Scientist: The target is a bacterial AsnC family transcriptional regulator, with this sequence: MELDAIDIKILRILQTEGRIRSIELAERVGLSPTPCARRVKMLEDEGVITGYAARVDQTKLGYMINIFVSVELEKQASENLKQFEEEIDKFEEVVECYLMTGSQDFLLKVVATDLMAFEKFLQEKLTRIPTIRAVRSRFALRSIVERNALPSPQRPSKK

The starting minibinder is: DIYLEFTARLKGDEEEKKEMKKQFKQLLKFYKKLKKKNPDMKIEYEDTGDEIVLRVKYRRKRQ

This is the structural model for those sequences.
């Protein structure tokens, strides 16, 4: 599927105003309501729009710290990586997890109320995964940017 | 063996630095208490003023 300028504008708006009314969205992108709704549905059906969800301020839920955790496994065989991925999916404290290039196998973003709660998560959950060799934690002092929208893709101008 | 490392680069205002230092001291006290029950545990703590590092190494055991 190839995105045109109107599709990009729809995506830019919806990434920050997911509850915008259909009539208002159409007006802002320069369409009548029916063609706009058809474009939105096509973006959803093609998987360009993957879903809608509320965004929540984590500090209002008491999650005051973000910890970036590098995990090194004893062996990097694909079976061990898959098993780690399945176990990590069970932990709600882990809000992001990435398989990394380089000497550390995974990078996690973990939320916790404080450092002792994070230690409890390590003791009771993360380090129970037996293939872990090392866990290195760095604490985020403040969140500076948590952007809701991806940058709009650049289209080459007429050559 | 499992190796745990907790690192904080002390940046920001003096109150933020003081709070981070306080939490690392709590964490150190907790691991010293665990070491009493697991003498194989090795604990290293380093505070240079600019950075705090707590390193913990221990053997996984069948208990």
């Amino acid at each position: 599927m190839e995105l045109d300028a109107i599709d990009i504008k729809i995506l830019r708006i919806l990434q920050t105003e997911g509850r915008i009314r259909s009539i208002e969205l159409a007006e802002r992108v320069g369409l009548s309501p029916t063609p706009c709704a058809r474009r939105v549905k096509m973006l959803e059906d093609e998987g360009v729009i993957t879903g809608y969800a509320a965004r929540v301020d984590q500090t209002k839920l008491g999650y005051m710290i973000n910890i970036f955790v590098s995990v090194e496994l004893e062996k990097q065989a694909s079976e061990n990586l898959k098993q780690f991925e399945e176990e990590i999916d069970k932990f709600e404290e882990v809000v992001e997890c990435y398989l990394m290039t380089g000497s550390q196998d995974f990078l996690l973003k973990v939320v916790a109320t404080d450092l002792m709660a994070f230690e409890k998560f390590l003791q009771e959950k993360l380090t129970r995964i037996p293939t872990i060799r090392a866990v290195r934690s760095r604490f985020a002092l403040r969140s500076i940017v948590e952007r809701n929208a991806l940058p709009s893709p650049q289209r080459p101008s007429k050559k | 063996d499992i190796y745990l490392e907790f690192t904080a680069r002390l940046k920001g205002d003096e109150e933020e630095k003081k709070e981070m230092k306080k939490q690392f001291k709590q964490l150190l006290k907790f691991y010293k208490k665990l070491k009493k029950k697991n003498p194989d545990m090795k604990i290293e703590y380093e505070d240079t003023g600019d950075e705090i590092v707590l390193r913990v190494k221990y053997r996984r055991k069948r208990q």

All structures and outcomes here come from computation, not from experiment.

The first trial changes F to H at binder position 30, where the helix rests against the target's M116 and E119. Is the variant a tighter or a looser binder?

Colleague: Tighter, by prediction. H30 keeps both contacts and adds a hydrogen bond to E119, while the binder's Y31 gains one to the target's Q123. A ring that can donate a hydrogen bond probably suits the acidic neighbor better. This variant becomes the parent sequence, on which further substitutions are made.

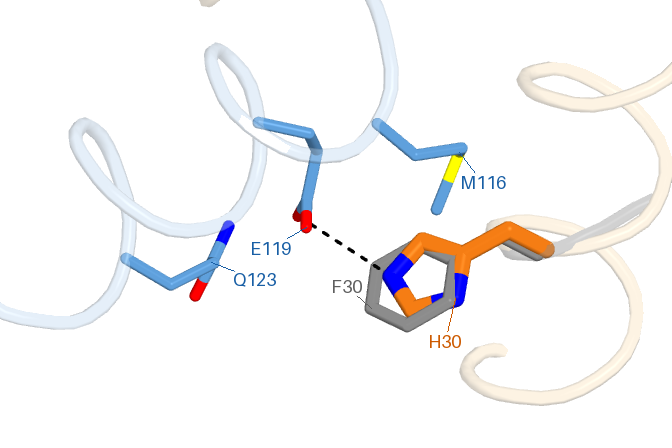
F to H at position 30, with the old side chain gray, the new one orange, and target residues M116, E119 and Q123 blue. Only one of the repeated predictions is pictured each time, with dashes for its possible hydrogen bonds; only those that persist from model to model count as bonds in the text.

Scientist: Next is Y to F at position 3. This strand residue makes backbone hydrogen bonds with the target's R133 and V135 and lies against A134 and R136. True or false: the variant binds less tightly than the parent sequence.

Colleague: False; predicted binding is roughly equal, and Y3 stays. Phenylalanine preserves all those contacts, suggesting that the hydroxyl adds little.

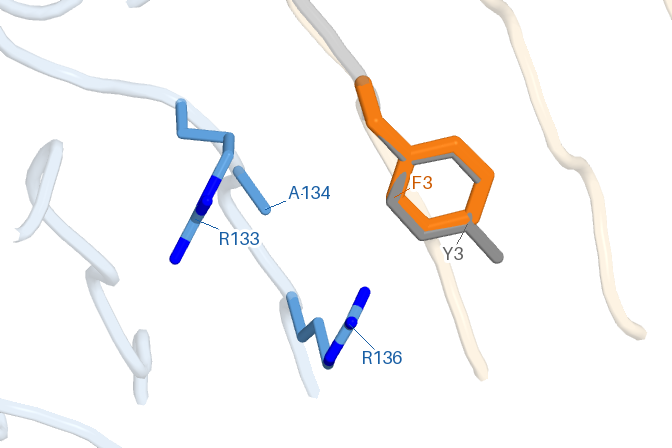
Y to F at position 3, beside target residues R133, A134 and R136.

Scientist: The binder's helix residue E16 forms a salt bridge with the target's R142. True or false: E to M at position 16 would cost some binding.

Colleague: False; binding is predicted to hold. Methionine gives up the salt bridge and touches the target's L141, so the two contacts may be interchangeable or both minor. E16 remains.

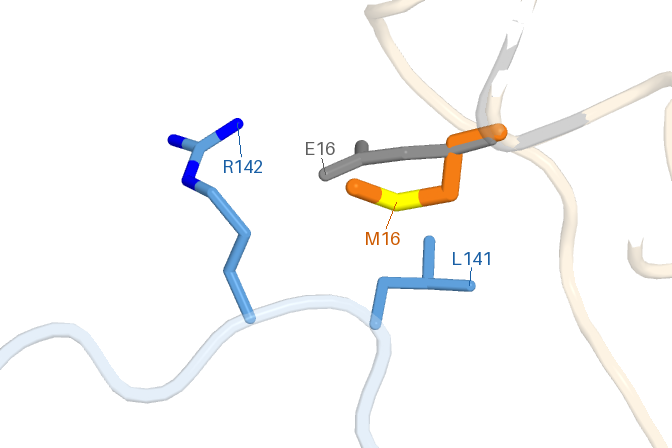
E to M at position 16, with target residues L141 and R142.

Scientist: Now come Q to V at position 23 and R to S at position 60. In the helix, Q23 touches the target's L115 and hydrogen-bonds to its backbone. From a loop, R60 bonds to the target backbone at I129 and I132 and leans on P130. Is the target held more firmly?

Colleague: No, far less firmly in the prediction, and the pair is dropped. V23 only grazes L115, and S60 makes no lasting contact. The binder shifts, picking up a few contacts elsewhere, but its F6 loses the target's L122 and its F24 loses L115 and F139. Losing side chains that reach and bond to the target backbone probably matters, though neither substitution can be blamed separately.

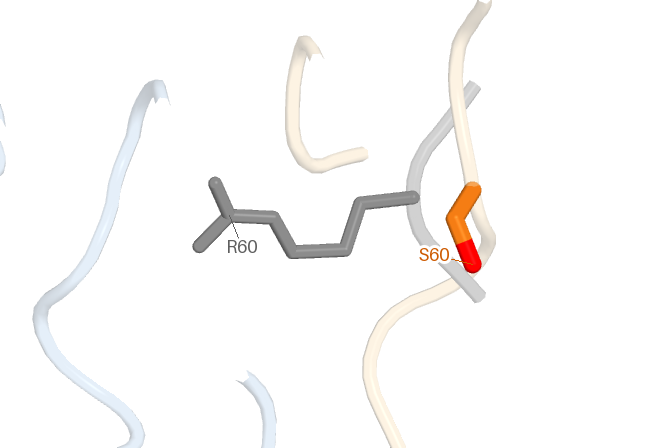
R to S at position 60, with the old binder laid onto the new pose.

Scientist: What's the verdict on I to L at position 2 with K to E at position 11? On the strand, I2 contacts the target's T127, while loop residue K11 just brushes the target's L141.

Colleague: Favorable: stronger predicted binding, and both join the parent sequence. L2 reaches the target's I132 as well as T127, and the binder's E11 and R9 both settle against L141. Fuller packing at the two ends of the strand may explain the gain, but each substitution's share is unknown.

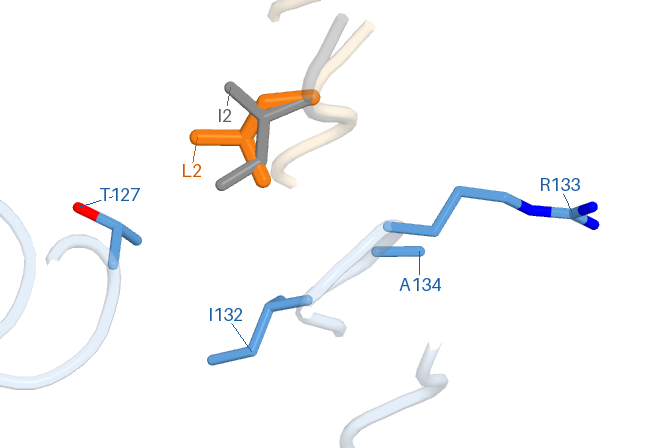
I to L at position 2, with target residues T127, I132, R133 and A134.

Scientist: Take L to R at position 27, where the helix lies against the target's E119. Tighter or looser than the parent sequence?

Colleague: Much looser, as modelled, so L27 stays. Arginine still touches E119 but forms no salt bridge. The binder also loses L2's contact with the target's I132, Q23's hydrogen bond to the target's L115, and F24's packing on that same leucine. A long, charged side chain may fit poorly here and unsettle the wider interface.

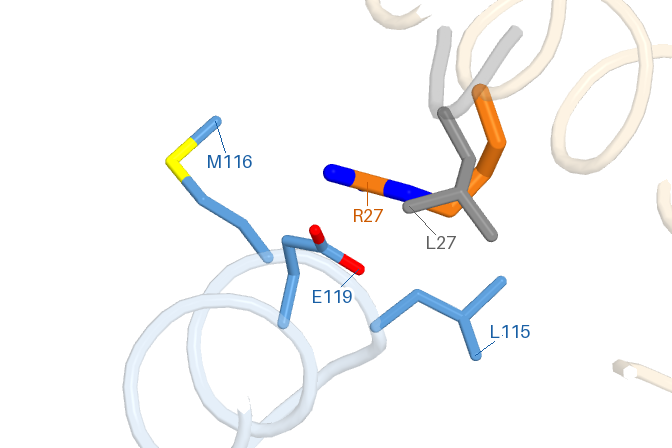
L to R at position 27, with target residues L115, M116 and E119.

Scientist: Y to F at position 3, on the paired strand, now comes with K to R at position 33, a helix site with no stable target contact. True or false: this binds less tightly.

Colleague: False; computed binding is about equal, and neither is kept. F3 makes tyrosine's contacts and R33 stays off the target. The binder's Q26 loses touch with the target's M116, apparently at little cost.

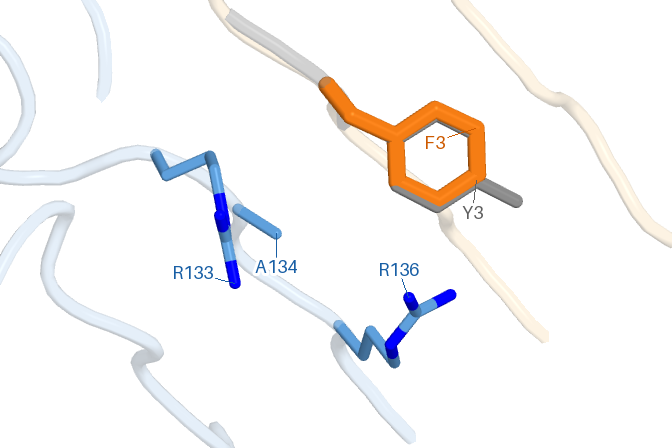
Y to F at position 3, near target residues R133, A134 and R136.

Scientist: Would Y to F at position 3 cost binding when combined with K to R at position 29, another helix site that doesn't engage the target?

Colleague: No, predicted binding is retained. The strand contacts persist and R29 finds no partner, which probably explains the tie. The parent sequence stands.

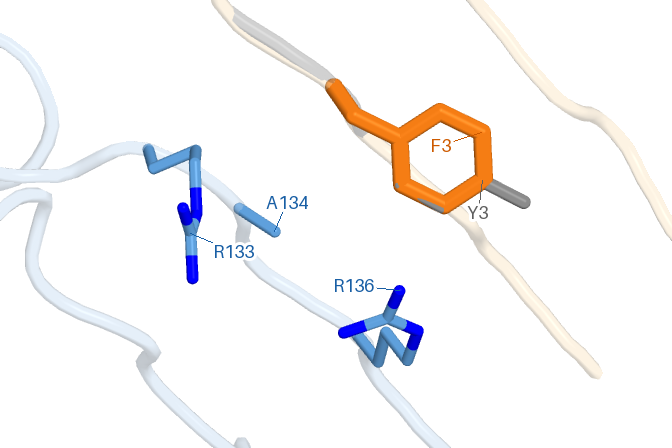
Y to F at position 3, shown with target residues R133, A134 and R136.

Scientist: I'm curious whether Y to F at position 3 alone, against the target's A134 and R136, gives the current parent sequence a firmer hold.

Colleague: No, the modelled hold is just as firm. Either ring seems to support the same packing and backbone pairing, and Y3 stays.

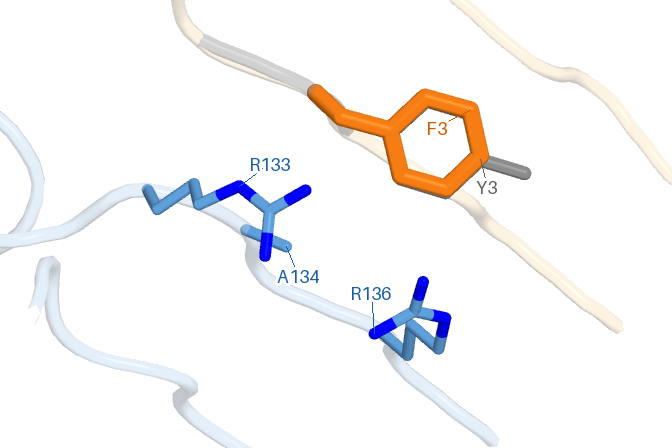
Y to F at position 3, alongside target residues R133, A134 and R136.

Scientist: And the verdict on K to R at position 29 by itself, where lysine has no lasting target contact?

Colleague: Indifferent: no real change is predicted. Arginine keeps the charge and is equally uninvolved, so it isn't adopted.

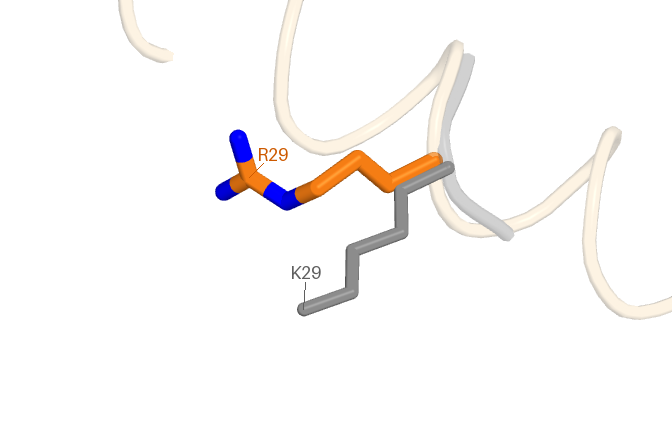
K to R at binder position 29.

Scientist: Next are D to S at position 1 and E to D at position 19. The terminal D1 skims the target's R133, and helix residue E19 has no steady partner on the target. Tighter or looser?

Colleague: Neither; predicted affinity matches the parent sequence, which stays. S1 only brushes the target's I132 and R133, and D19 remains unengaged. Both sites appear peripheral.

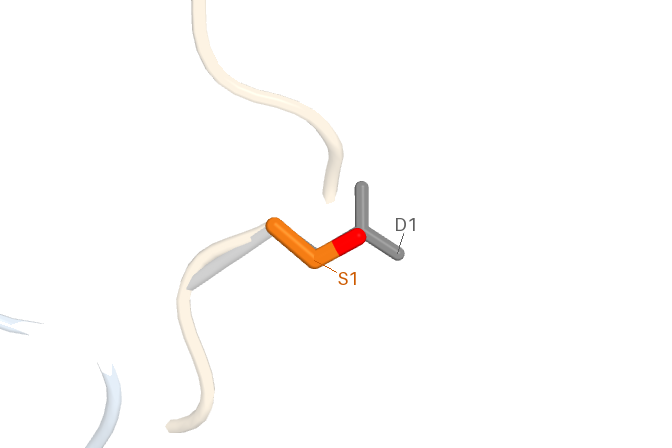
D to S at binder position 1.

Scientist: L to K at position 34 replaces a helix residue with no persistent target contact. True or false: the variant binds less tightly.

Colleague: False; it is expected to bind about equally, and L34 remains. Lysine does add a salt bridge to the target's E119 and a hydrogen bond to Q123. The contacts don't explain the tie, though the cost of taking charged groups out of water may offset them.

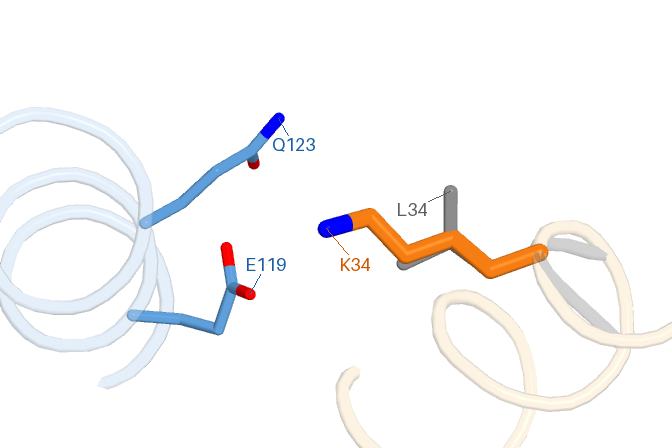
L to K at position 34, with target residues E119 and Q123.

Scientist: In the binder's helix, Q26 rests on the target's M116. Would Q to E at position 26 cost binding?

Colleague: No, computed binding holds. Glutamate hardly reaches M116, and the binder's T7 loses its packing against the target's R138, so neither contact seems essential. Q26 stays.

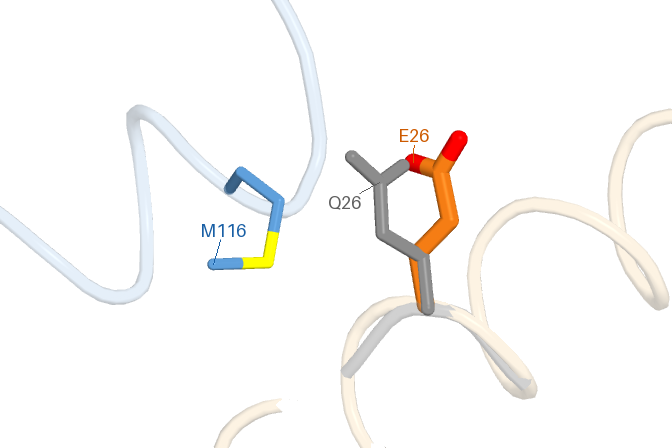
Q to E at position 26, beside target residue M116.

Scientist: Does E to M at position 16 together with L to K at position 34 hold the target more firmly? In the current parent sequence, neither helix residue contacts it steadily.

Colleague: No, just as firmly by prediction, and neither is carried forward. The new methionine finds no partner, while K34 again bonds to the target's E119 and Q123. The binder's T7 and Q26 lose their packing on the target's R138 and M116, respectively. Again, the added polar bonds seem to bring no net benefit.

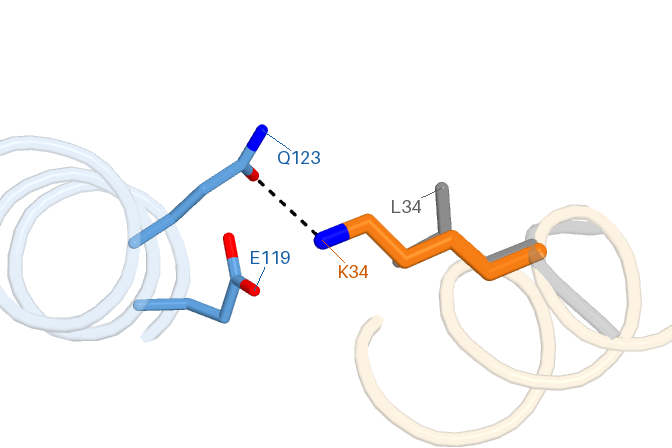
L to K at position 34, near target residues E119 and Q123.

Scientist: What's the verdict on Y to F at position 3, in the paired strand, plus R to H at position 62, a loop site with no settled target contact?

Colleague: Indifferent: predicted binding barely moves, probably because F3 preserves the strand contacts and H62 adds none. The parent sequence is unchanged.

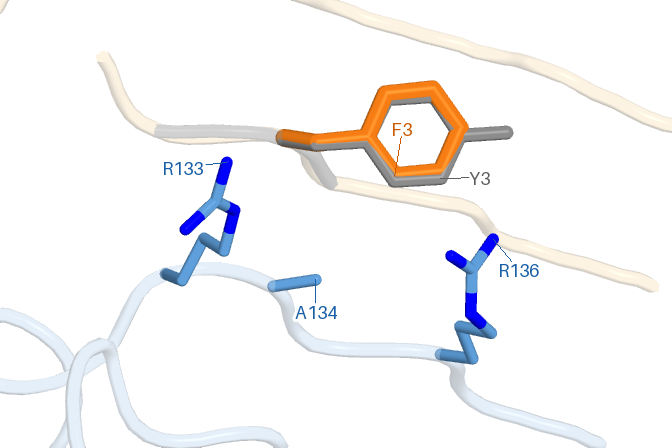
Y to F at position 3, with target residues R133, A134 and R136.

Scientist: With Q to D at position 26, where glutamine meets the target's M116, is binding tighter or looser?

Colleague: Neither, as modelled, and Q26 remains. Aspartate, like glutamate, only grazes M116, further suggesting that this contact is dispensable.

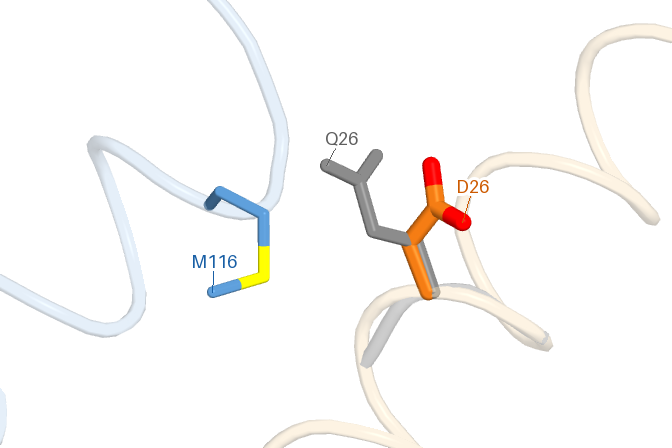
Q to D at position 26, beside target residue M116.

Scientist: K to E at position 37 reverses a charge at a helix site without steady target contact. True or false: it binds less tightly.

Colleague: False; predicted binding is roughly equal. Glutamate doesn't engage the target either, so charge here probably matters little. K37 stays.

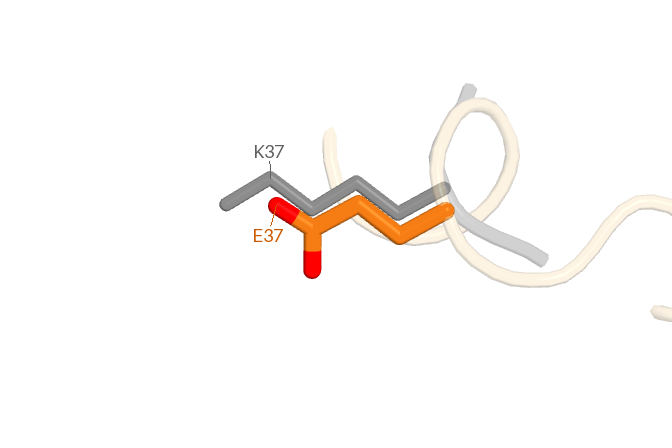
K to E at binder position 37.

Scientist: Which design comes out best overall?

Colleague: The one carrying I to L at position 2, K to E at position 11 and F to H at position 30. It has a confidently modelled interface and is predicted to bind far better than the start. Its sequence is: DLYLEFTARLEGDEEEKKEMKKQFKQLLKHYKKLKKKNPDMKIEYEDTGDEIVLRVKYRRKRQ

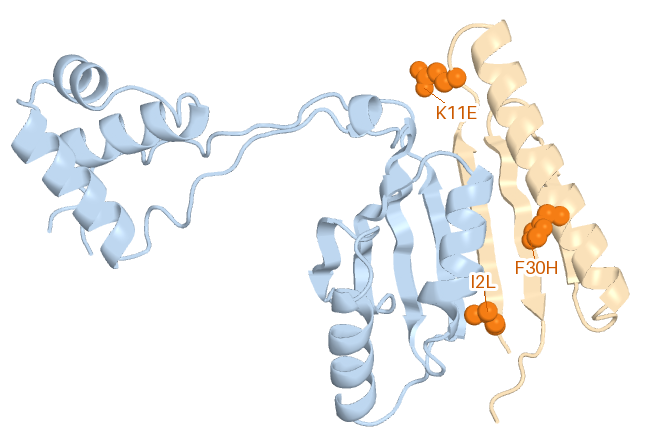
The final complex, with the target pale blue, the binder pale orange, and side chains that differ from the start as orange spheres.

Scientist: So what does this target want from a binder?

Colleague: The predictions favor a strand whose positions 3, 5 and 7 pair with the target backbone from R133 to F139. Either Y or F serves at position 3, while the binder's hydrophobic L4 and F6, never varied, cover the target's V135, F118, L122 and F139. At the strand's ends, L2 and E11 are favored as a pair, reaching the target's I132 and L141.

On the binder's helix, F24 meets the target's L115 and F139, and the target's E119 is surrounded by nonpolar L27 and the hydrogen-bonding rings H30 and Y31. The binder's Q23 and R60 supply long polar side chains that bond to the target backbone.

The predictions argue against shortening those two together, or placing arginine at position 27 despite the nearby acid. Extra polar bonds from position 34 and substitutions away from the interface bring no expected gain.